# A nanobody against a bacterial DUF2185 protein

The target is a bacterial DUF2185 domain-containing protein. The site on it combines several strands, which expose hydrophobic and aromatic side chains, with acidic loops and short helical stretches.

Target sequence: MSWKFLDPPNVAVITHRQIMKGEEWIAYVSHDDDDGCWQFLGPGDAREEDASIVGLKEIFDLDNSIGELADLPEGWHAWREAPSAPWRRGKTDWR

Starting nanobody (VHH): DVQLVESGGGLVQAGGSLRLSCAASGFTISDTLMYWGRQAPGKGREWVSGIDSEEGTKAYASSVKGRFTISRDNAKNTLYLQMNNLKPEDTALYYCAKLLPGPRPPGGSPFIAYWGQGTQVTVSS

A model of the two together, with the target as the first chain:
Amino acid sequence: MSWKFLDPPNVAVITHRQIMKGEEWIAYVSHDDDDGCWQFLGPGDAREEDASIVGLKEIFDLDNSIGELADLPEGWHAWREAPSAPWRRGKTDWR
Amino acid sequence: DVQLVESGGGLVQAGGSLRLSCAASGFTISDTLMYWGRQAPGKGREWVSGIDSEEGTKAYASSVKGRFTISRDNAKNTLYLQMNNLKPEDTALYYCAKLLPGPRPPGGSPFIAYWGQGTQVTVSS
């Protein structure tokens, strides 16, 4: 098993419905410090009605590049400009 | 105004059951992701269970799967958490939450959790 996250593969994470349908790519990742949850979001604006919960492995199987973020600490976020661009990361300073 | 009011907590013996309620106002709970979190003494808040806007899509943290059931009653605009086979490690302040659009940092538009004040669950051995 090459699972890179400390979280188990079946941990629940927040994403966009459109990402799971293959209609959006993952552009933004947040590892939240208030509840320890992960968010995997697209390039567009967040909409409440599009939020969905899936297992972390489902996101990984969709896009293996998120494995590079397995060490992203709580209170940090990551973003990229295109599906093949490198991830950039920083501390979340807007909470 | 968005308001979330949790109730149904209390003191219960290990092995027992409780049902938590989260009365929502200012929005329709069936239109958005709703979830429960909890915070034990001396620990950070952890995610417990969620239900998305689509009927039947529910998720659970591994520590509670098989013991807890999330549900909602759209007519009452109320979220529920049925907790069975409670253990001392389930002792915590339990909160319901909804997601709000967050600030827009470079690269994204994250959600921010809006939490209620919480209801205390204490499980004695």
């Amino acid at each position: 098993m090459s699972w890179k996250f400390l979280d188990p593969p079946n941990v629940a994470v927040i994403t966009h419905r459109q990402i799971m349908k293959g209609e959006e790519w993952i552009a933004y990742v947040s590892h939240d410090d208030d509840d320890g949850c992960w968010q995997f979001l697209g390039p567009g604006d967040a909409r409440e009605e599009d939020a969905s919960i899936v297992g972390l492995k489902e996101i990984f199987d969709l896009d293996n590049s998120i494995g590079e973020l397995a060490d992203l600490p709580e209170g940090w976020h990551a973003w990229r400009e295109a599906p093949s661009a490198p991830w950039r990361r920083g501390k979340t300073d807007w909470r | 105004d968005v308001q979330l009011v949790e109730s149904g907590g209390g003191l219960v013996q290990a092995g027992g059951s409780l049902r938590l309620s989260c009365a929502a106002s200012g929005f329709t709970i069936s239109d958005t992701l709703m979830y429960w979190g909890r915070q034990a003494p001396g620990k950070g808040r952890e995610w417990v269970s969620g239900i998305d806007s689509e009927e039947g899509t529910k998720a659970y943290a591994s520590s509670v799967k098989g013991r807890f059931t999330i549900s909602r009653d759209n007519a009452k605009n109320t979220l529920y958490l049925q907790m069975n086979n409670l253990k001392p490690e389930d002792t915590a302040l339990y909160y319901c939450a909804k997601l709000l659009p967050g600030p827009r940092p470079p690269g994204g538009s994250p959600f921010i959790a809006y939490w209620g004040q919480g209801t205390q669950v204490t499980v004695s051995s």

All structures and binding outcomes here are computed predictions, with no experiment behind them. Residues are numbered sequentially along each chain, without an antibody numbering scheme. Target residues are always identified as such, and all others belong to the nanobody. Each mutant is made from the best design so far and compared with it.

## CDR3 at target Y28 and the acidic edge

There is reason to expect that P101V with P110I makes binding much stronger. In CDR3, P101 meets only target E48, whereas valine also lies against target A46 and R47. I110 keeps the proline's contacts with target Y28 and W94 and adds target L41 and R95. Nearby, R104 gains contact with target Y28 and a hydrogen bond to the backbone of target G42. The branched side chains probably fill the surface better, and removing the prolines may let the loop settle. Both mutations are carried forward.

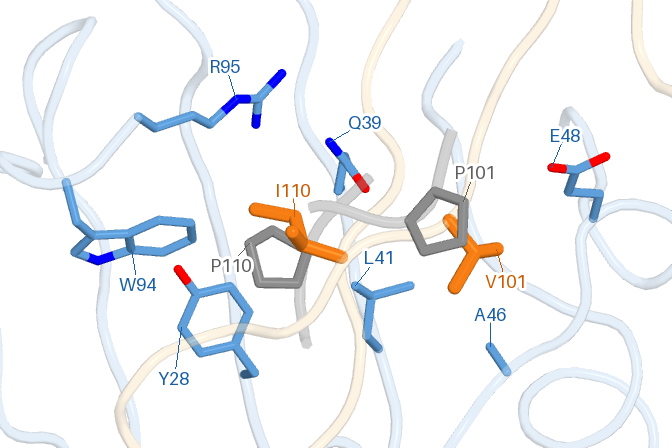
P110I and P101V near target Y28, L41, E48 and W94, with old side chains in gray, new ones in orange and target residues in blue. Only one of the repeated predictions is pictured each time, with dashes for its possible hydrogen bonds; a bond that most other predictions lack is treated as absent in the text.

## The strand face and its rim

The mutant carrying Y35I, E54A and F111H is predicted to be a looser binder. F111 sits among target I14, H16, Q39, L41, A46 and A51. The smaller, more polar histidine hydrogen-bonds to target H16 but gives up most of that packing. I35 loses the tyrosine's hydrogen bond to target D35, and A54 loses the salt bridge to target R17, so any of these changes could contribute.

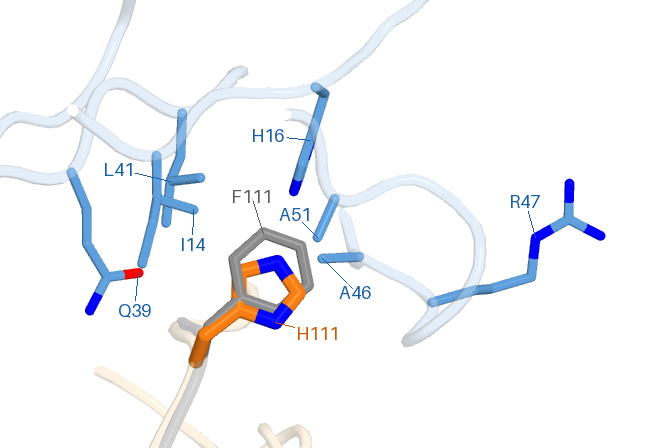
F111H among target I14, H16, Q39, L41 and A51.

Together, D52Y and P105S weaken the modelled interaction. In CDR2, D52 only grazes the target, while tyrosine rests on target S52 and I53 and bonds to the latter's backbone. S105 keeps the proline's contact with target W94 and adds a hydrogen bond. These local gains do not explain the result, but Y35 and W47 both lose hydrogen bonds to target D35, which suggests an unfavorable shift of the nanobody.

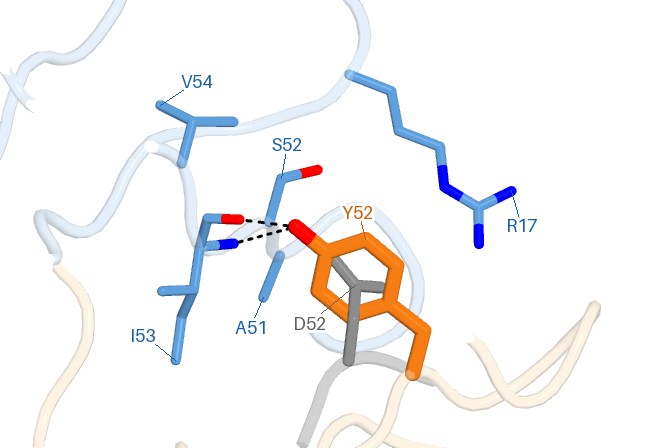
D52Y beside target A51, S52 and I53.

For the L33F and K98Q variant, predicted binding is far weaker than that of the best design so far. K98 forms a salt bridge with target E48, and neutral glutamine finds no lasting partner. In CDR1, F33 retains the leucine's contacts with target A51 and I53 but not target S52. The polar links from S53 and E54 to target R17 also disappear. Lost charge pairing and added bulk are both plausible causes.

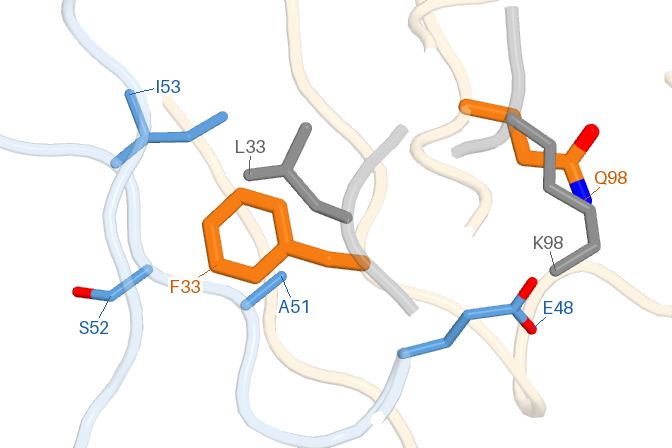
L33F and K98Q with target E48, A51, S52 and I53.

Here T32Y, T57I and I110V are examined, and computed binding is essentially unaffected. Y32 lies against target E48 and E49, where threonine only brushes the former, and position 57 goes from no steady contact to skimming target I53. V110 loses target R95 but holds target Y28, L41 and W94, so a smaller branched residue seems adequate there. The mutations are not kept.

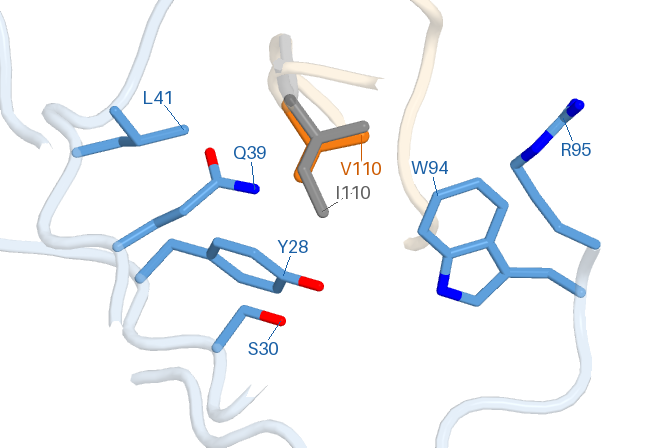
I110V near target Y28, L41, W94 and R95.

There is reason to expect that L33Y with A59M makes binding weaker. Leucine spans target A51, S52 and I53, but tyrosine meets only the last. M59 reaches target I53 and V54, well beyond the alanine's light touch, while the hydrogen bonds from Y35 and W47 to target D35 are lost. As with phenylalanine, an aromatic ring at 33 may fit this strand poorly.

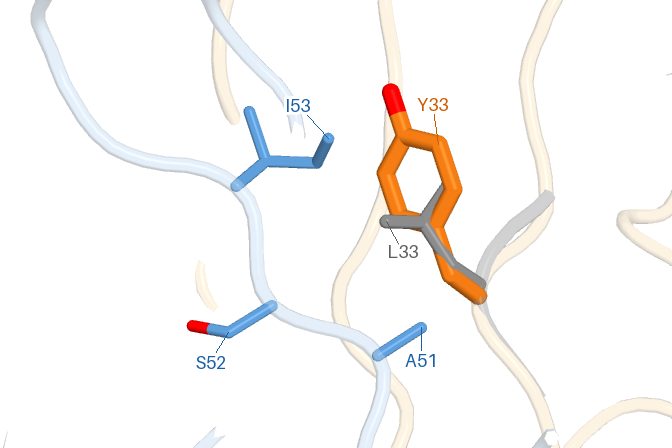
L33Y against target A51, S52 and I53.

## The pocket around target L41 and the neighboring strand

The mutant carrying R104W, S109L and F111W is predicted to be a much looser binder. W104 loses the arginine's hold on target Y28, W94 and G42. L109 still touches target D45 but lacks the serine's hydrogen bonds to the backbone of target G44 and A46. W111 reaches further than phenylalanine, adding target T15, R47 and D50. That wider contact either fails to offset the other losses or itself strains the loop.

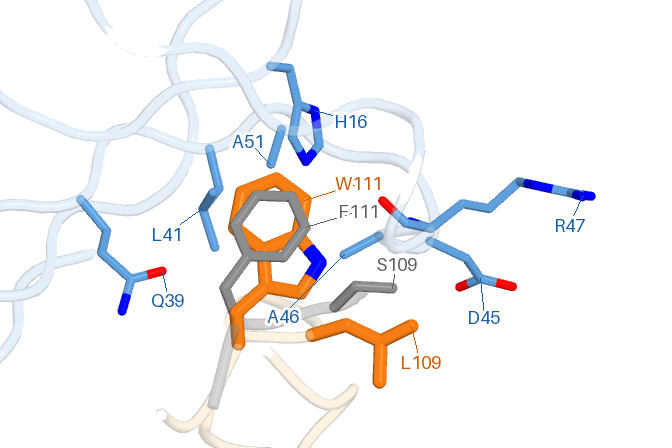
F111W and S109L with target H16, Q39, L41, D45 and A46.

Together, A59W and F111L greatly weaken the modelled interaction. Unlike alanine, W59 stretches along target I53, V54 and G55 and bonds to the backbone there. L111 keeps the main-chain hydrogen bond to target Q39, but of the phenylalanine's packing only target L41 remains. Leucine probably underfills a pocket suited to a broad, flat ring.

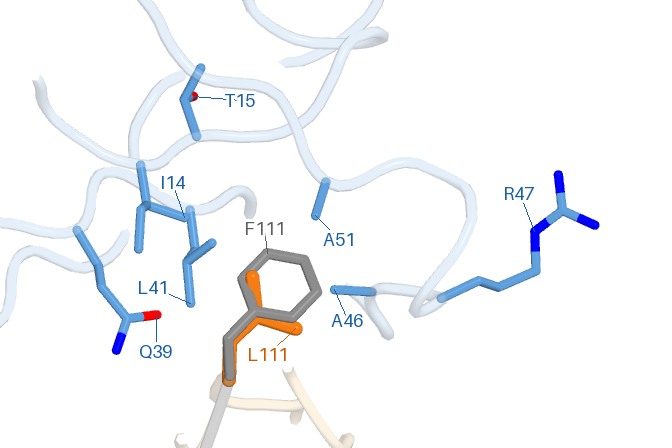
F111L among target I14, Q39, L41 and A51.

For the V101W and F111L variant, predicted binding is far weaker. W101 keeps the valine's partners and extends to target L41 and A51, both normally contacted by F111. L111 again holds its backbone bond to target Q39, this time packing only against target I14. An aromatic ring supplied from position 101 apparently cannot replace the one at 111.

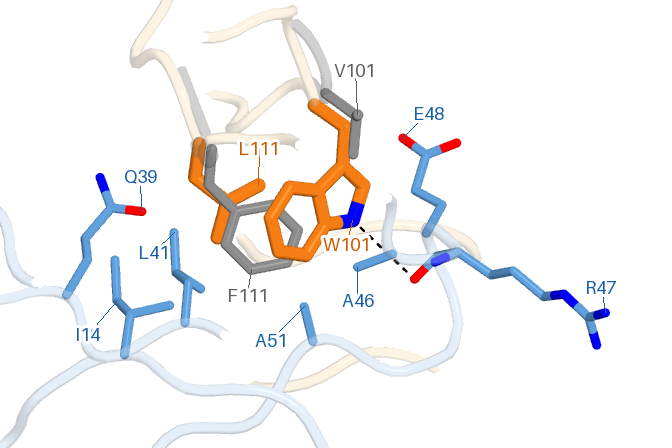
F111L and V101W with target I14, L41, R47, E48 and A51.

Here L33I and D52Y are examined, and computed binding is sharply diminished. I33 covers target A51, S52 and I53 just as leucine does, and Y52 again adds packing on that strand. However, W47 loses its backbone bond to target D35, and S53 and E54 loosen their grip on target R17. Both mutants containing Y52 lose that W47 bond, hinting that the large ring displaces the nanobody.

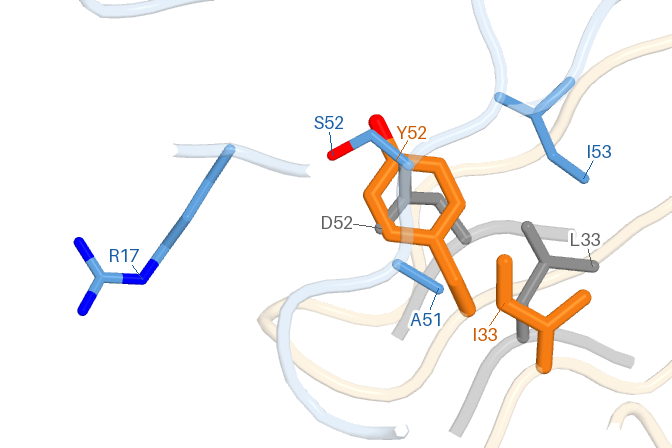
L33I and D52Y near target R17, A51, S52 and I53.

## The loops around target E48

There is reason to expect that G56D, V101P and I110P make binding much weaker. Position 56 stays clear of the target with either residue. The restored prolines withdraw from target A46 and R47 at position 101 and from target L41 and R95 at 110. R104 also leaves target Y28, G42 and W94 for a salt bridge with target D45. This largely recreates the starting CDR3 arrangement, supporting the idea that the prolines limit its fit.

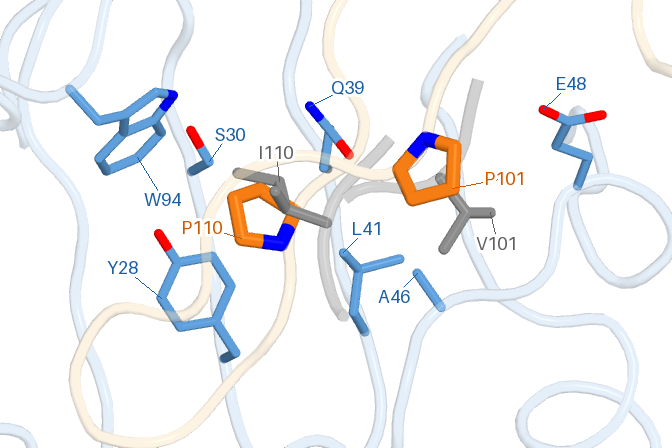
I110P and V101P with target Y28, L41, A46, E48 and W94.

The mutant carrying T32Y, L33V and E54D is predicted to bind about as tightly as the best design so far. Y32 again adds contact with target E48 and E49, and V33 preserves the leucine's partners on the strand. The shorter D54 loses the salt bridge to target R17 in this model. The gain and loss may cancel, or both may be minor, and the mutant is not kept.

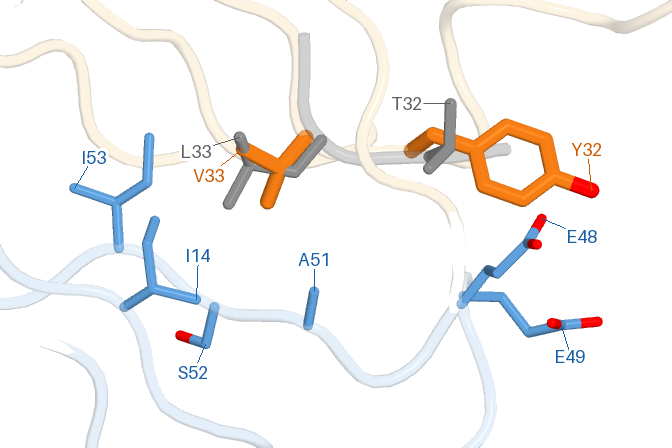
L33V and T32Y beside target E48, E49, A51 and I53.

Together, V101P and A113S greatly weaken the modelled interaction. Proline only skims target A46 and E48, where valine packs against both and against target R47. Position 113 remains marginal near target D34, and Y35 loses its hydrogen bond to target D35. Since I110 is still present, proline at 101 looks costly in its own right, although the serine cannot be excluded.

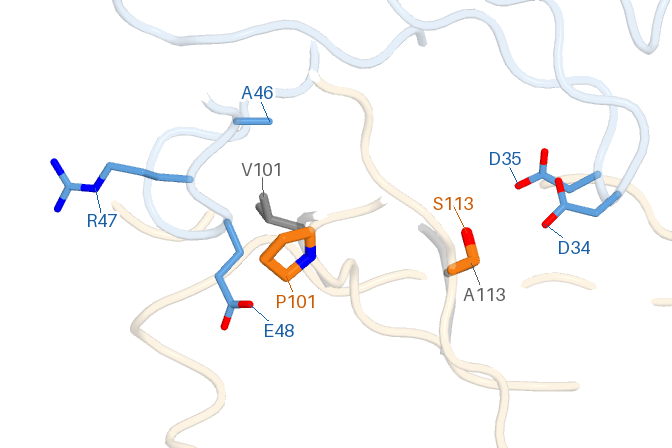
V101P and A113S with target D34, D35, A46 and E48.

## CDR3 between target W94 and the G42 loop

For the L99A and R104Q variant, predicted binding is far weaker. Alanine loses the leucine's hydrophobic contact with target I14. Glutamine merely brushes target D45, whereas arginine lies against target Y28 and W94 and bonds to the backbone of target G42. Arginine's length and flat, hydrogen-bonding tip probably suit this aromatic patch, but the effects of the two mutations cannot be separated.

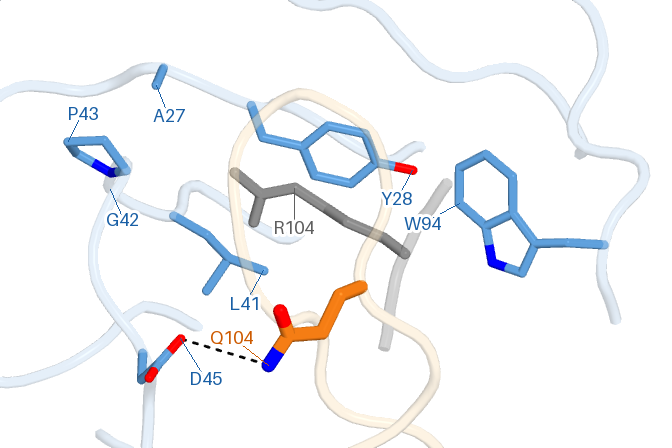
R104Q near target Y28, G42, D45 and W94.

Here P103V, S109D and I112Y are examined, and computed binding is sharply diminished. Position 103 hardly reaches target W94 either way, and Y112 gains a contact with target R95 that isoleucine lacks. D109 loses the serine's backbone bond to target G44 and puts a negative charge beside target D45, making repulsion a likely contributor. F111 also slips away from target H16.

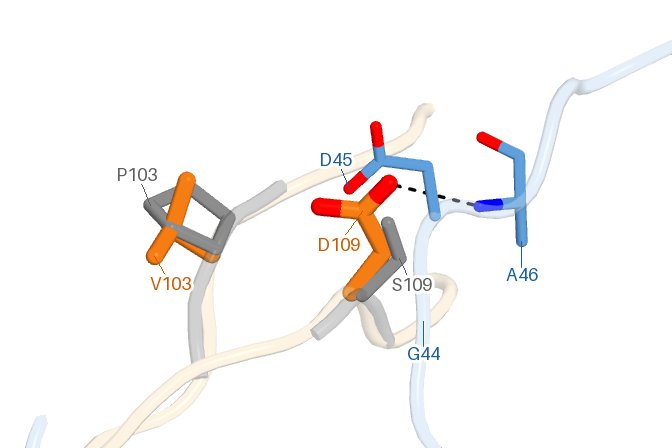
S109D and P103V with target G44, D45 and A46.

There is reason to expect that T32N, P106Y and F111H make binding weaker. N32, like threonine, only grazes target E48, and Y106 finds target W79 where proline has no steady partner. H111 again trades most of the phenylalanine's packing for a hydrogen bond to target H16. Seeing this with different accompanying mutations suggests that the pocket favors nonpolar coverage.

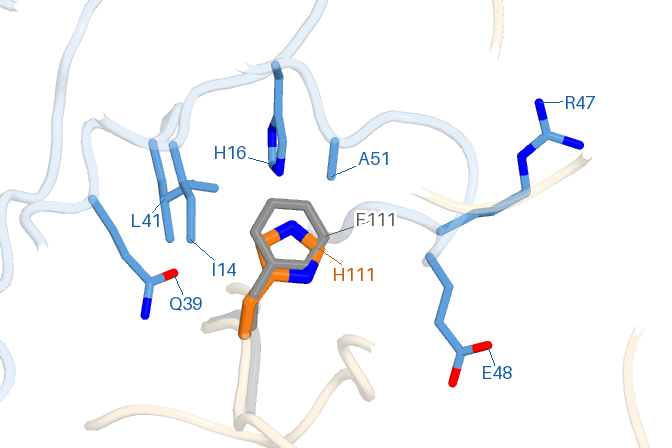
F111H with target I14, H16, Q39, L41 and A51.

## The CDRs around target R17, E48 and I53

The mutant carrying S53Q and E54Q is predicted to bind about as tightly as the best design so far. Both CDR2 positions let go of target R17, but the longer Q53 hydrogen-bonds to the backbone of target E48, E49 and A51. The R17 contacts thus appear replaceable by other polar interactions. Neither mutation is kept.

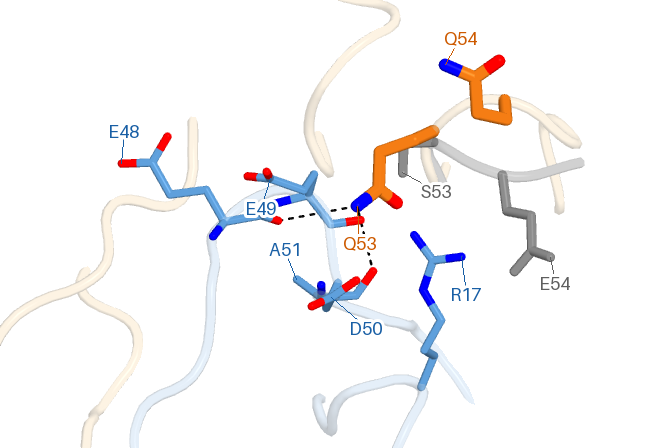
S53Q and E54Q near target R17, E48, E49 and A51.

Together, L33V, E54D and L100G strengthen the modelled interaction. V33 rests on target A51 and I53 without the leucine's contact to target S52, and D54 this time keeps the salt bridge to target R17. Position 100 only brushes target E48 before and after. Y35 exchanges its bond to target D35 for packing on target I14, while framework R45 and W115 gain hydrogen bonds to target D34.

Because L33V and E54D make little difference alongside T32Y, glycine at 100 is a plausible source of the gain. Its own contacts offer no explanation, though it may let CDR3 relax. All three mutations are carried forward.

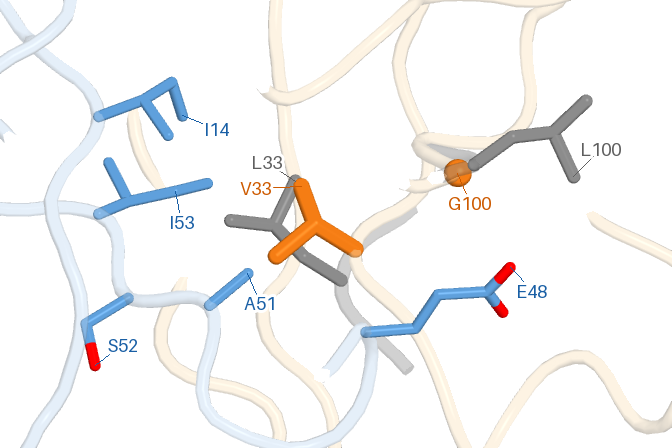
L33V and L100G with target I14, E48, A51 and I53.

For the V33L, V101P and I110V variant, predicted binding is far weaker than that of the best design so far. L33 regains target S52 and V110 picks up target L41, but P101 loses the valine's packing on target E48, and R104 comes off target Y28. Leucine at 33 and valine at 110 are tolerated in earlier designs, so the proline is the likeliest cause.

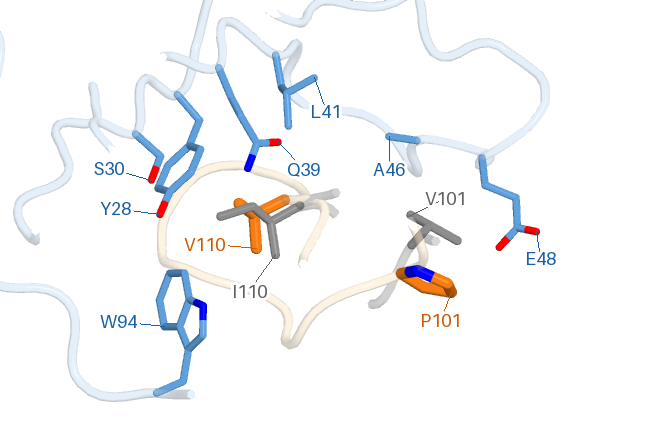
I110V and V101P near target Y28, L41, E48 and W94.

## The whole interface

The best design overall carries L33V, E54D, L100G, P101V and P110I. It is predicted to bind far more strongly than the starting nanobody, and its interface is modelled with confidence.

Final sequence: DVQLVESGGGLVQAGGSLRLSCAASGFTISDTVMYWGRQAPGKGREWVSGIDSDEGTKAYASSVKGRFTISRDNAKNTLYLQMNNLKPEDTALYYCAKLGVGPRPPGGSIFIAYWGQGTQVTVSS

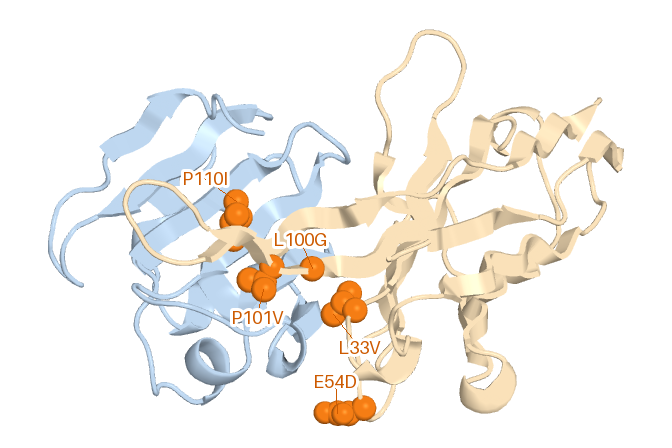
The final complex, with the target in pale blue, the nanobody in pale orange and side chains that differ from the start as orange spheres.

## What this target wants from a binder

The predictions favor an interface led by CDR3, although mutations always come in groups and single-position preferences remain inferences. Phenylalanine at 111 suits the pocket lined by target I14, H16, Q39, L41 and A51. Valine suits 101 beside target E48, and isoleucine or valine at 110 joins R104 on target Y28 and W94. Small, neutral S109 bonds to the backbone of the target's acidic loop, K98 pairs with target E48, and L99 covers target I14. Glycine appears useful at 100.

Outside CDR3, the models favor valine or leucine at 33 against target A51 and I53, and polar residues at 53 and 54, whose exact partners can vary. Framework R45, W47 and W115 hold the loop containing target D34 and D35.

The predictions argue against proline at 101, histidine or leucine at 111, aromatic rings at 33 or 52, an acidic or bulky residue at 109, and replacing K98 or R104. Large side chains that add local contacts repeatedly fail to improve predicted binding when established contacts are lost elsewhere.